User: The target is the toluene 1,2-dioxygenase system ferredoxin subunit from Actinomycetes.

Target sequence: MALQIACTTDDLGPEEAKLVELVGAAGTVPVAVVRDADGEFHAISDVCSHGAVSLSDGEVEGCLVECWLHGSQFDLRTGRPLQLPAIKPVPVYPVSVEDGNVLVDVDATVAVAS

Starting nanobody, numbered sequentially: QVQLQESGGGLVQPGGSLRLSCIASGRTFDKLVFGWFRQVPGKERTFVSGISTDVDRPYYVNSVKGRFTISRDRAKNTVYLQMNSLKPEDTAVYYCAAKKKGKRGMYWGQGTQVTVSS

Folding the sequences together gives this model.
């Protein structure tokens, strides 16, 4: 389990996201780091499960992020899509905040509830 | 307001190359998500390639991977699509598209014709 600094807490306001490329065991992992409406940080795979586009470029509403190509919304806590066309979840990575840094472990995933 | 202007289309033989350019106007270039779409008459526009806002990570549909390269020159407010190893099925009107990061809605260019024919 290896946490990496992905960004600082000041890099994102509420309902903002950014793409960070982090280093995992199998190589570079594109991560969407997202701050939800309540100020909590989340990290998910930046690759939309149904399209080849960046989730961090989509709209964040509350604790959801929207794929801008297909309109599917994903829950930031679980990675699970809310509605079609997306049916597959995206990976969610553990996040912690220490000393103003947002830390992410791209070699672990948060379990997806079904 | 964002205005997009494509250029670089044309007629080329199979196996040939073209480089499309898309110049964006406005102060928000660094906050824009860009993509290329293409349209064959009678069909809907389809996604070809995109480039992320934060780190210029390229994305491609499978049919163009290895042949097309998207890139961005932030100093020139320009996005490029280098198209190599062109095939007749790549024939379409190519559109540059942009959206503001984190917002809904798309801005579109007027399109540039690409024709791949012997």
């Amino acid at each position: 389990m290896a946490l990496q600094i992905a960004c600082t807490t000041d890099d994102l306001g509420p309902e903002e996201a950014k793409l960070v490329e982090l280093v995992g065991a199998a190589g570079t992992v594109p991560v969407a780091v997202v701050r939800d409406a309540d100020g909590e940080f989340h990290a998910i795979s930046d690759v939309c499960s149904h399209g080849a586009v960046s989730l961090s470029d989509g709209e964040v509403e509350g604790c959801l992020v929207e794929c801008w190509l297909h309109g599917s919304q994903f829950d930031l806590r679980t990675g699970r899509p809310l509605q079609l066309p997306a049916i597959k979840p995206v990976p969610v990575y553990p996040v912690s905040v220490e000393d103003g840094n947002v830390l992410v472990d791209v070699d672990a995933t948060v379990a997806v509830a079904s | 307001q964002v205005q997009l202007q494509e250029s670089g289309g044309g007629l080329v033989q199979p196996g040939g190359s073209l480089r499309l350019s898309c110049i964006a106007s406005g102060r928000t270039f660094d906050k824009l998500v860009f993509g290329w779409f293409r349209q064959v008459p009678g069909k809907e526009r389809t996604f070809v390639s995109g480039i992320s806002t934060d780190v210029d990570r390229p994305y491609y549909v499978n049919s163009v991977k290895g042949r097309f390269t998207i890139s961005r020159d932030r100093a020139k407010n320009t996005v490029y699509l280098q198209m190599n190893s062109l095939k007749p099925e790549d024939t379409a009107v190519y559109y540059c598209a942009a959206k503001k990061k984190g917002k809904r809605g798309m801005y579109w260019g007027q399109g540039t014709q690409v024709t791949v024919s012997s």

Expert: All structures and binding outcomes here are predictions from modeled complexes, not measurements.

User: After Y59->L/R104->N, does the nanobody bind more or less avidly?

Expert: Less avidly, the predictions suggest. Originally, Y59 in CDR2 hydrogen-bonds to target D46, and R104 in CDR3 forms salt bridges with target E59, E61 and E66. Neither new side chain can do the same, but without a reliable pose the blame cannot be divided.

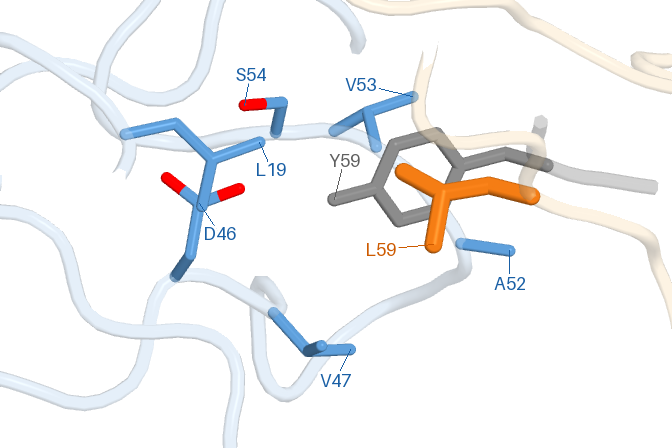
Y59->L near target D46, A52 and V53, with the old side chain gray, the new one orange and target residues blue. Here and below, any dashes link polar atoms that lie close in one sampled model; the text goes by what most predictions agree on, which may be fewer bonds.

User: Is the G102->D variant a poorer binder than the current lead?

Expert: Yes, it is predicted to be poorer. G102 in CDR3 makes a backbone-to-backbone hydrogen bond with target D57. Aspartate only grazes this acidic stretch, and binder K101 loses its salt bridge to D57. Added bulk and charge repulsion may both contribute.

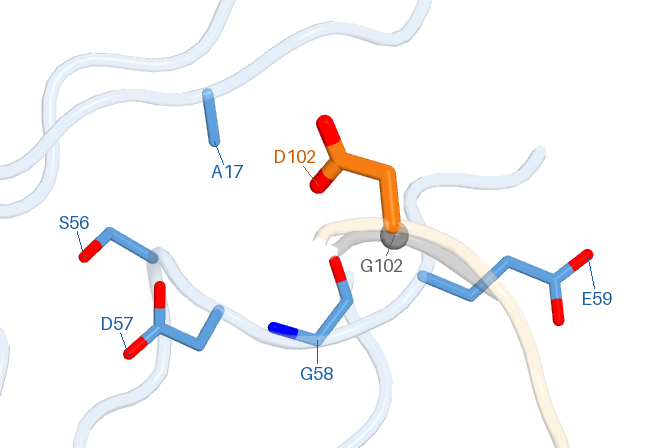
G102->D beside target S56, D57 and E59.

User: Is Y59->W/K101->S bad news for binding?

Expert: Yes, very bad news in the model. K101 in CDR3 bonds to target D57 and the backbone of A17. Serine lacks its reach and charge, while tryptophan may crowd target A52 and V53. No dependable pose emerges to check either idea.

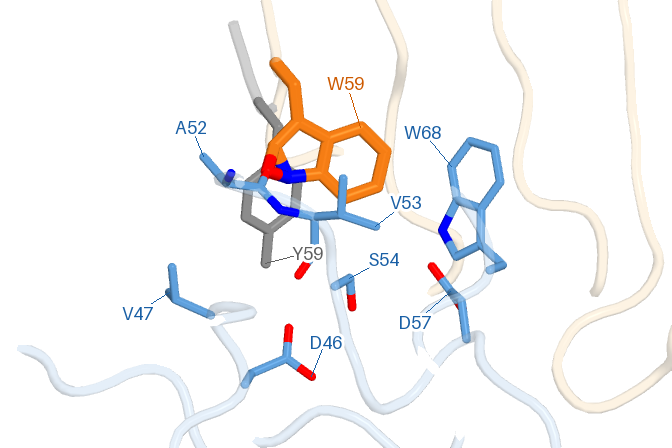
Y59->W near target D46, A52 and V53.

User: Is S52->V/K101->E likely to harm binding?

Expert: Yes, severe harm is predicted, with no trustworthy pose. S52 in CDR2 only brushes the target. Glutamate at 101 would face target D57 with a like charge, a plausible but unisolated cause.

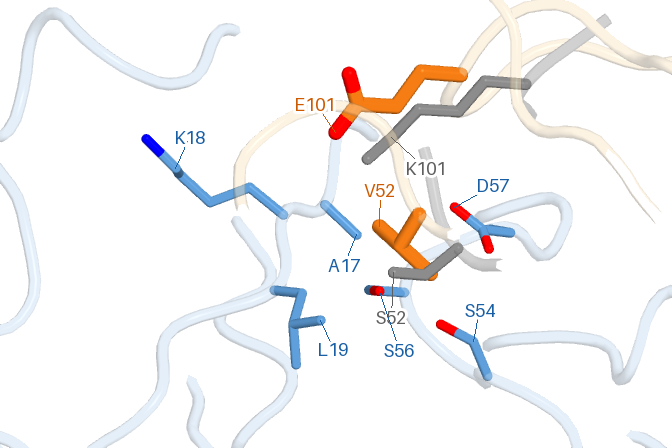
K101->E/S52->V near target A17, L19 and D57.

User: Does V55->L make binding more or less avid?

Expert: Much more avid in the prediction, making this the current lead. Valine in CDR2 rests on target L19 and E21; leucine also reaches V20, probably burying more nonpolar surface along that strand. Binder D54 also no longer sits close to the like-charged target D57.

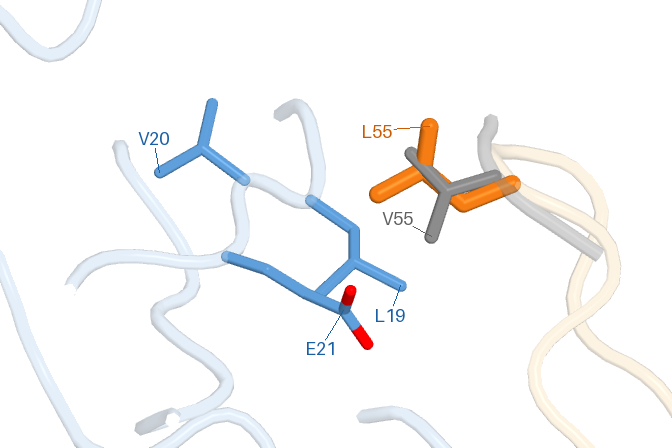
V55->L against target L19, V20 and E21.

User: Is the Y59->N variant a poorer binder?

Expert: No, it is predicted to be about equivalent, and the lead stays. Asparagine gives up the contacts with target D46, V53 and S54, but touches A52 and hydrogen-bonds to its backbone. The aromatic ring appears dispensable.

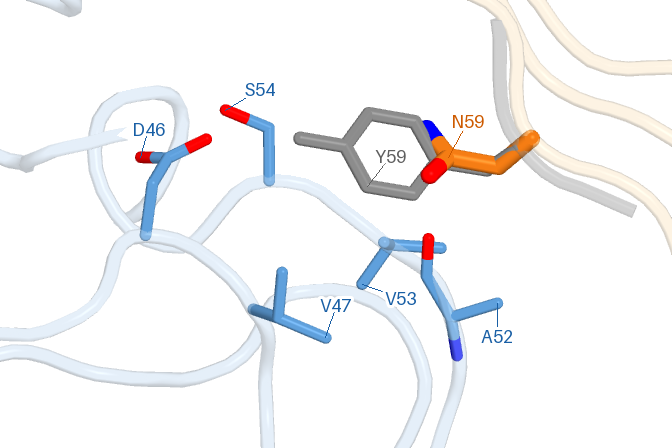
Y59->N near target D46, A52 and V53.

User: Is S52->N/Y59->R bad news?

Expert: Yes, predicted binding falls. Binder N52 gains hydrogen bonds to target S54 and D57, and binder R59 a salt bridge to D46. However, binder K101 loses its bonds to target S56 and D57, and binder D54 again nears that aspartate. The gains may not cover these costs.

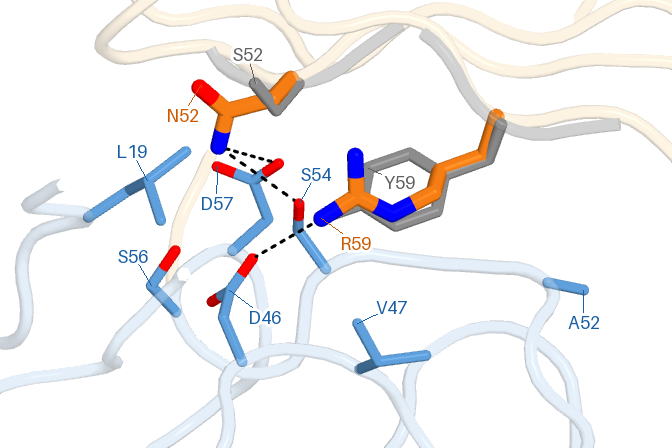
Y59->R/S52->N near target D46, S54 and D57.

User: Is K103->R likely to be harmful?

Expert: No, it is predicted to be neutral and is not kept. This CDR3 lysine has no stable target contact, and arginine keeps the charge while only skimming target E59.

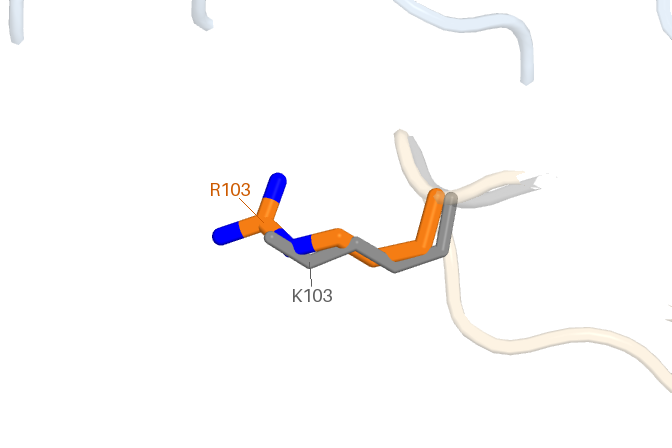
K103->R, with no target residue close enough to draw.

User: After K31->R/T53->A, is binding more or less avid?

Expert: More avid, by prediction, and this becomes the current lead. Position 31 in CDR1 makes no lasting contact either way. A53 in CDR2 keeps the backbone hydrogen bond to target D57 but loses threonine's side-chain bond, and binder K101 loses its salt bridge. These contacts do not explain the gain.

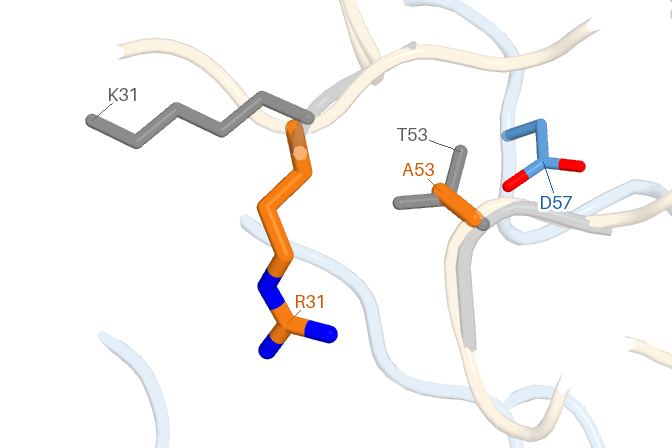
T53->A/K31->R, with target D57.

User: Is the R57->D/G102->Y variant poorer than the current lead?

Expert: Yes, far poorer in the model, which finds no convincing pose. Binder R57 in CDR2 lies against target L19 and P30 and pairs with E21. Aspartate reverses that charge, while tyrosine adds bulk where glycine meets the target backbone. Either could be responsible.

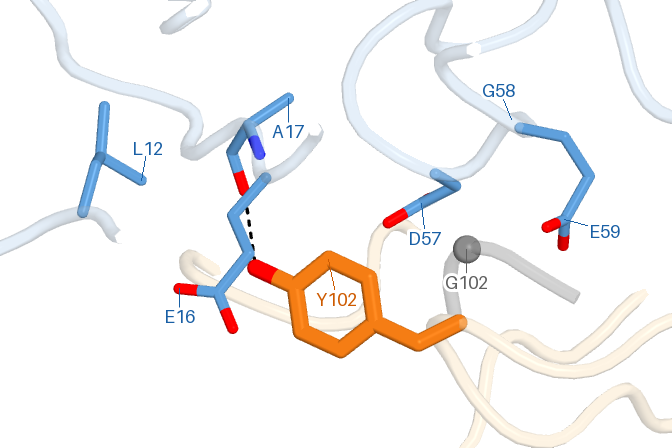
G102->Y near target E16, D57 and E59.

User: Is Y59->N/K99->L bad news?

Expert: No, it is predicted good news and becomes the current lead. L99 in CDR3 loses lysine's hydrogen bond to the target D57 backbone but still rests on W68, a suitable partner for a nonpolar side chain. Binder N59 touches target A52 and V53 and releases D46. Binder R57 switches from target E21 to D46 and hydrogen-bonds to S54. Y59->N was neutral on an earlier lead, which hints at leucine or the combination without settling it.

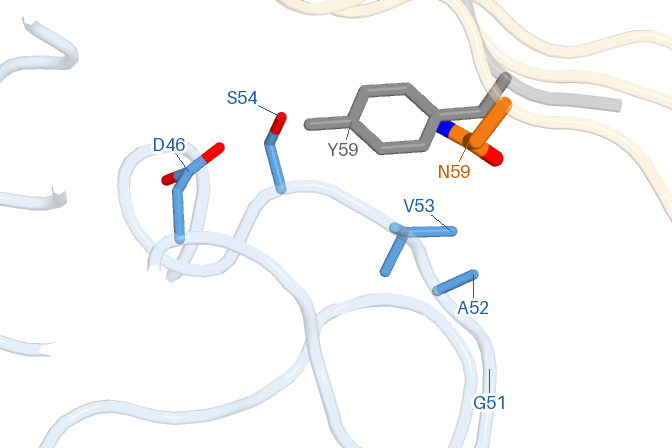
Y59->N beside target D46, A52 and V53.

User: Is R57->N/G102->R likely to hurt binding?

Expert: Yes, a large loss is predicted, and the pose is uncertain. Asparagine cannot keep binder R57's salt bridge to target D46, and arginine may disrupt glycine's close backbone contact.

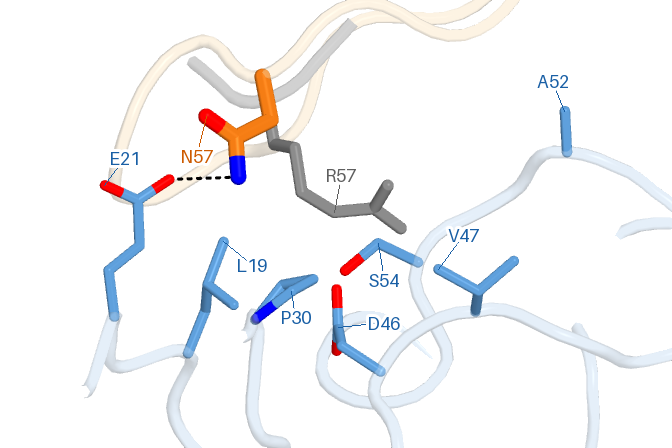
R57->N near target L19, P30 and D46.

User: With L55->M/R104->Y, is binding more or less avid?

Expert: Less avid, according to the model. Methionine keeps leucine's contacts with target L19, V20 and E21. Tyrosine hydrogen-bonds to target E59 and E66 but forfeits arginine's salt bridges, including that to E61. The lost charge is the likelier cause, though it is not isolated.

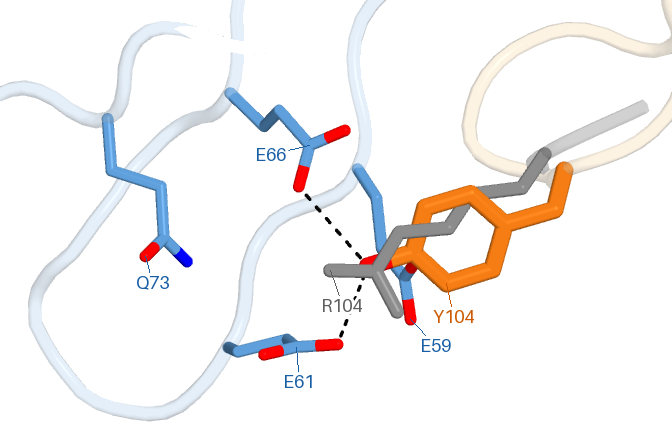
R104->Y facing target E59, E61 and E66.

User: Is the V33->K/R57->E variant a poorer binder?

Expert: Yes, it is predicted to be much poorer, with no credible pose. V33 in CDR1 nestles against target D57 and W68, where lysine may fit badly. Glutamate at binder position 57 would probably repel target D46.

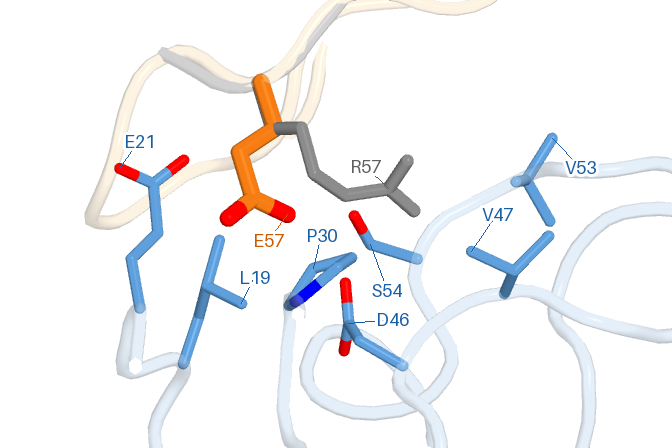
R57->E, overlaid on the earlier design's pose, near target L19, P30 and D46.

User: Is D54->S/L99->Y bad news?

Expert: Yes, predicted binding drops sharply. Serine loses the hydrogen bond from CDR2's D54 to the target L19 backbone. Tyrosine retains target W68 and bonds to E59, but binder K101 and G102 lose their bonds to the backbones of target A17 and D57. New bonds to target S56 and E59 apparently fail to compensate.

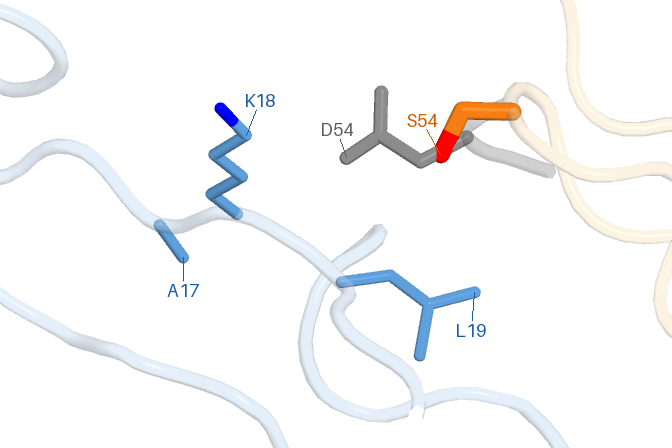
D54->S beside target A17, K18 and L19.

User: Is K101->L/R104->E likely to be harmful?

Expert: Yes, very harmful in the prediction, and no reliable pose remains. Leucine cannot make lysine's hydrogen bond to the target A17 backbone, and glutamate would bring negative charge to target E59, E61 and E66.

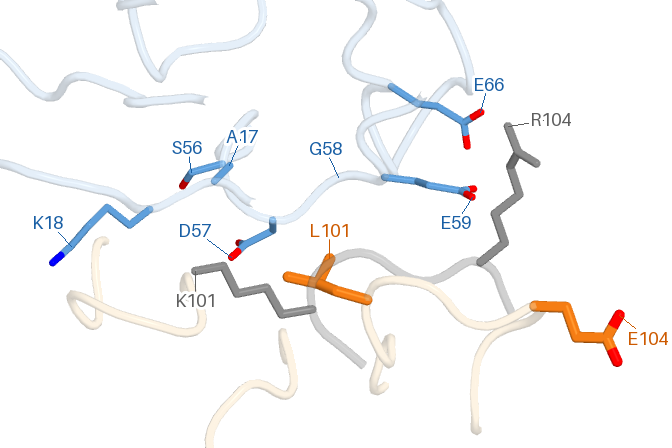
K101->L/R104->E, overlaid on the earlier design's pose, near target A17, D57, E59 and E66.

User: After G102->R alone, is binding more or less avid?

Expert: Far less avid, the model indicates. Arginine gains a salt bridge to target E16 and a backbone hydrogen bond to E59, but loses the backbone pairing with D57. Since aspartate also loses it, glycine's small size or flexibility probably matters more than charge. This replacement could by itself explain the R57->N/G102->R result.

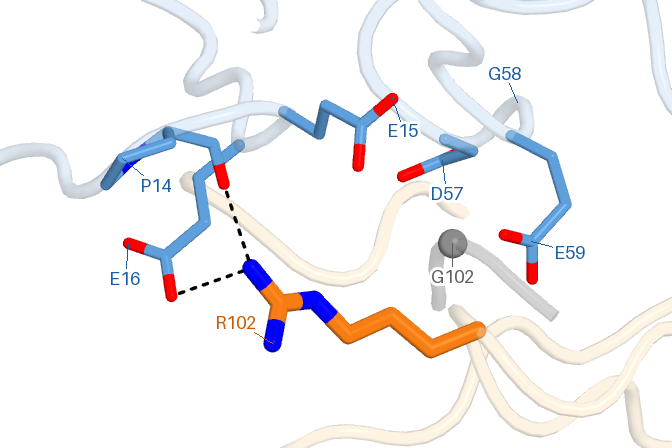
G102->R near target E16, D57 and E59.

User: Which design is best overall?

Expert: The one carrying K31->R/T53->A/V55->L/Y59->N/K99->L. It has a confidently modeled interface and is predicted to bind far better than the start.

Final sequence: QVQLQESGGGLVQPGGSLRLSCIASGRTFDRLVFGWFRQVPGKERTFVSGISADLDRPNYVNSVKGRFTISRDRAKNTVYLQMNSLKPEDTAVYYCAALKKGKRGMYWGQGTQVTVSS

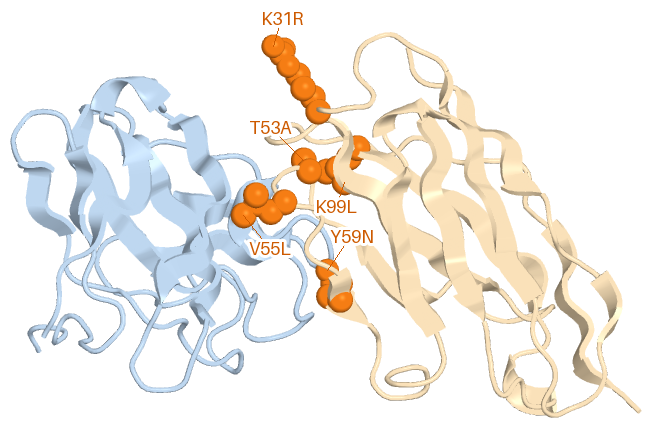
The final complex, with the target pale blue, the binder pale orange and side chains that differ from the start as orange spheres.

User: What does this target want from a binder?

Expert: The predictions favor nonpolar contacts combined with well-placed positive charges. Leucine at binder position 55, covering target L19 to E21, gives the clearest gain. Binder V33, L99, M106 and framework F47 gather on target W68, while F37 and F47 cover L69; of these binder positions, only 33 and 99 are varied.

Backbone hydrogen bonds also appear to carry the interface: binder A53 and G102 bond to target D57, binder D54 to target L19, and binder K101 to target A17. Glycine is favored at 102, and small asparagine suffices at 59.

Binder R57 suits target D46, and binder R104 suits target E59, E61 and E66, although the evidence for these arginines and K101 comes only from paired replacements. The predictions argue against acidic residues at binder positions 57, 101 and 104, adding a side chain at 102, and trading backbone bonds for new salt bridges.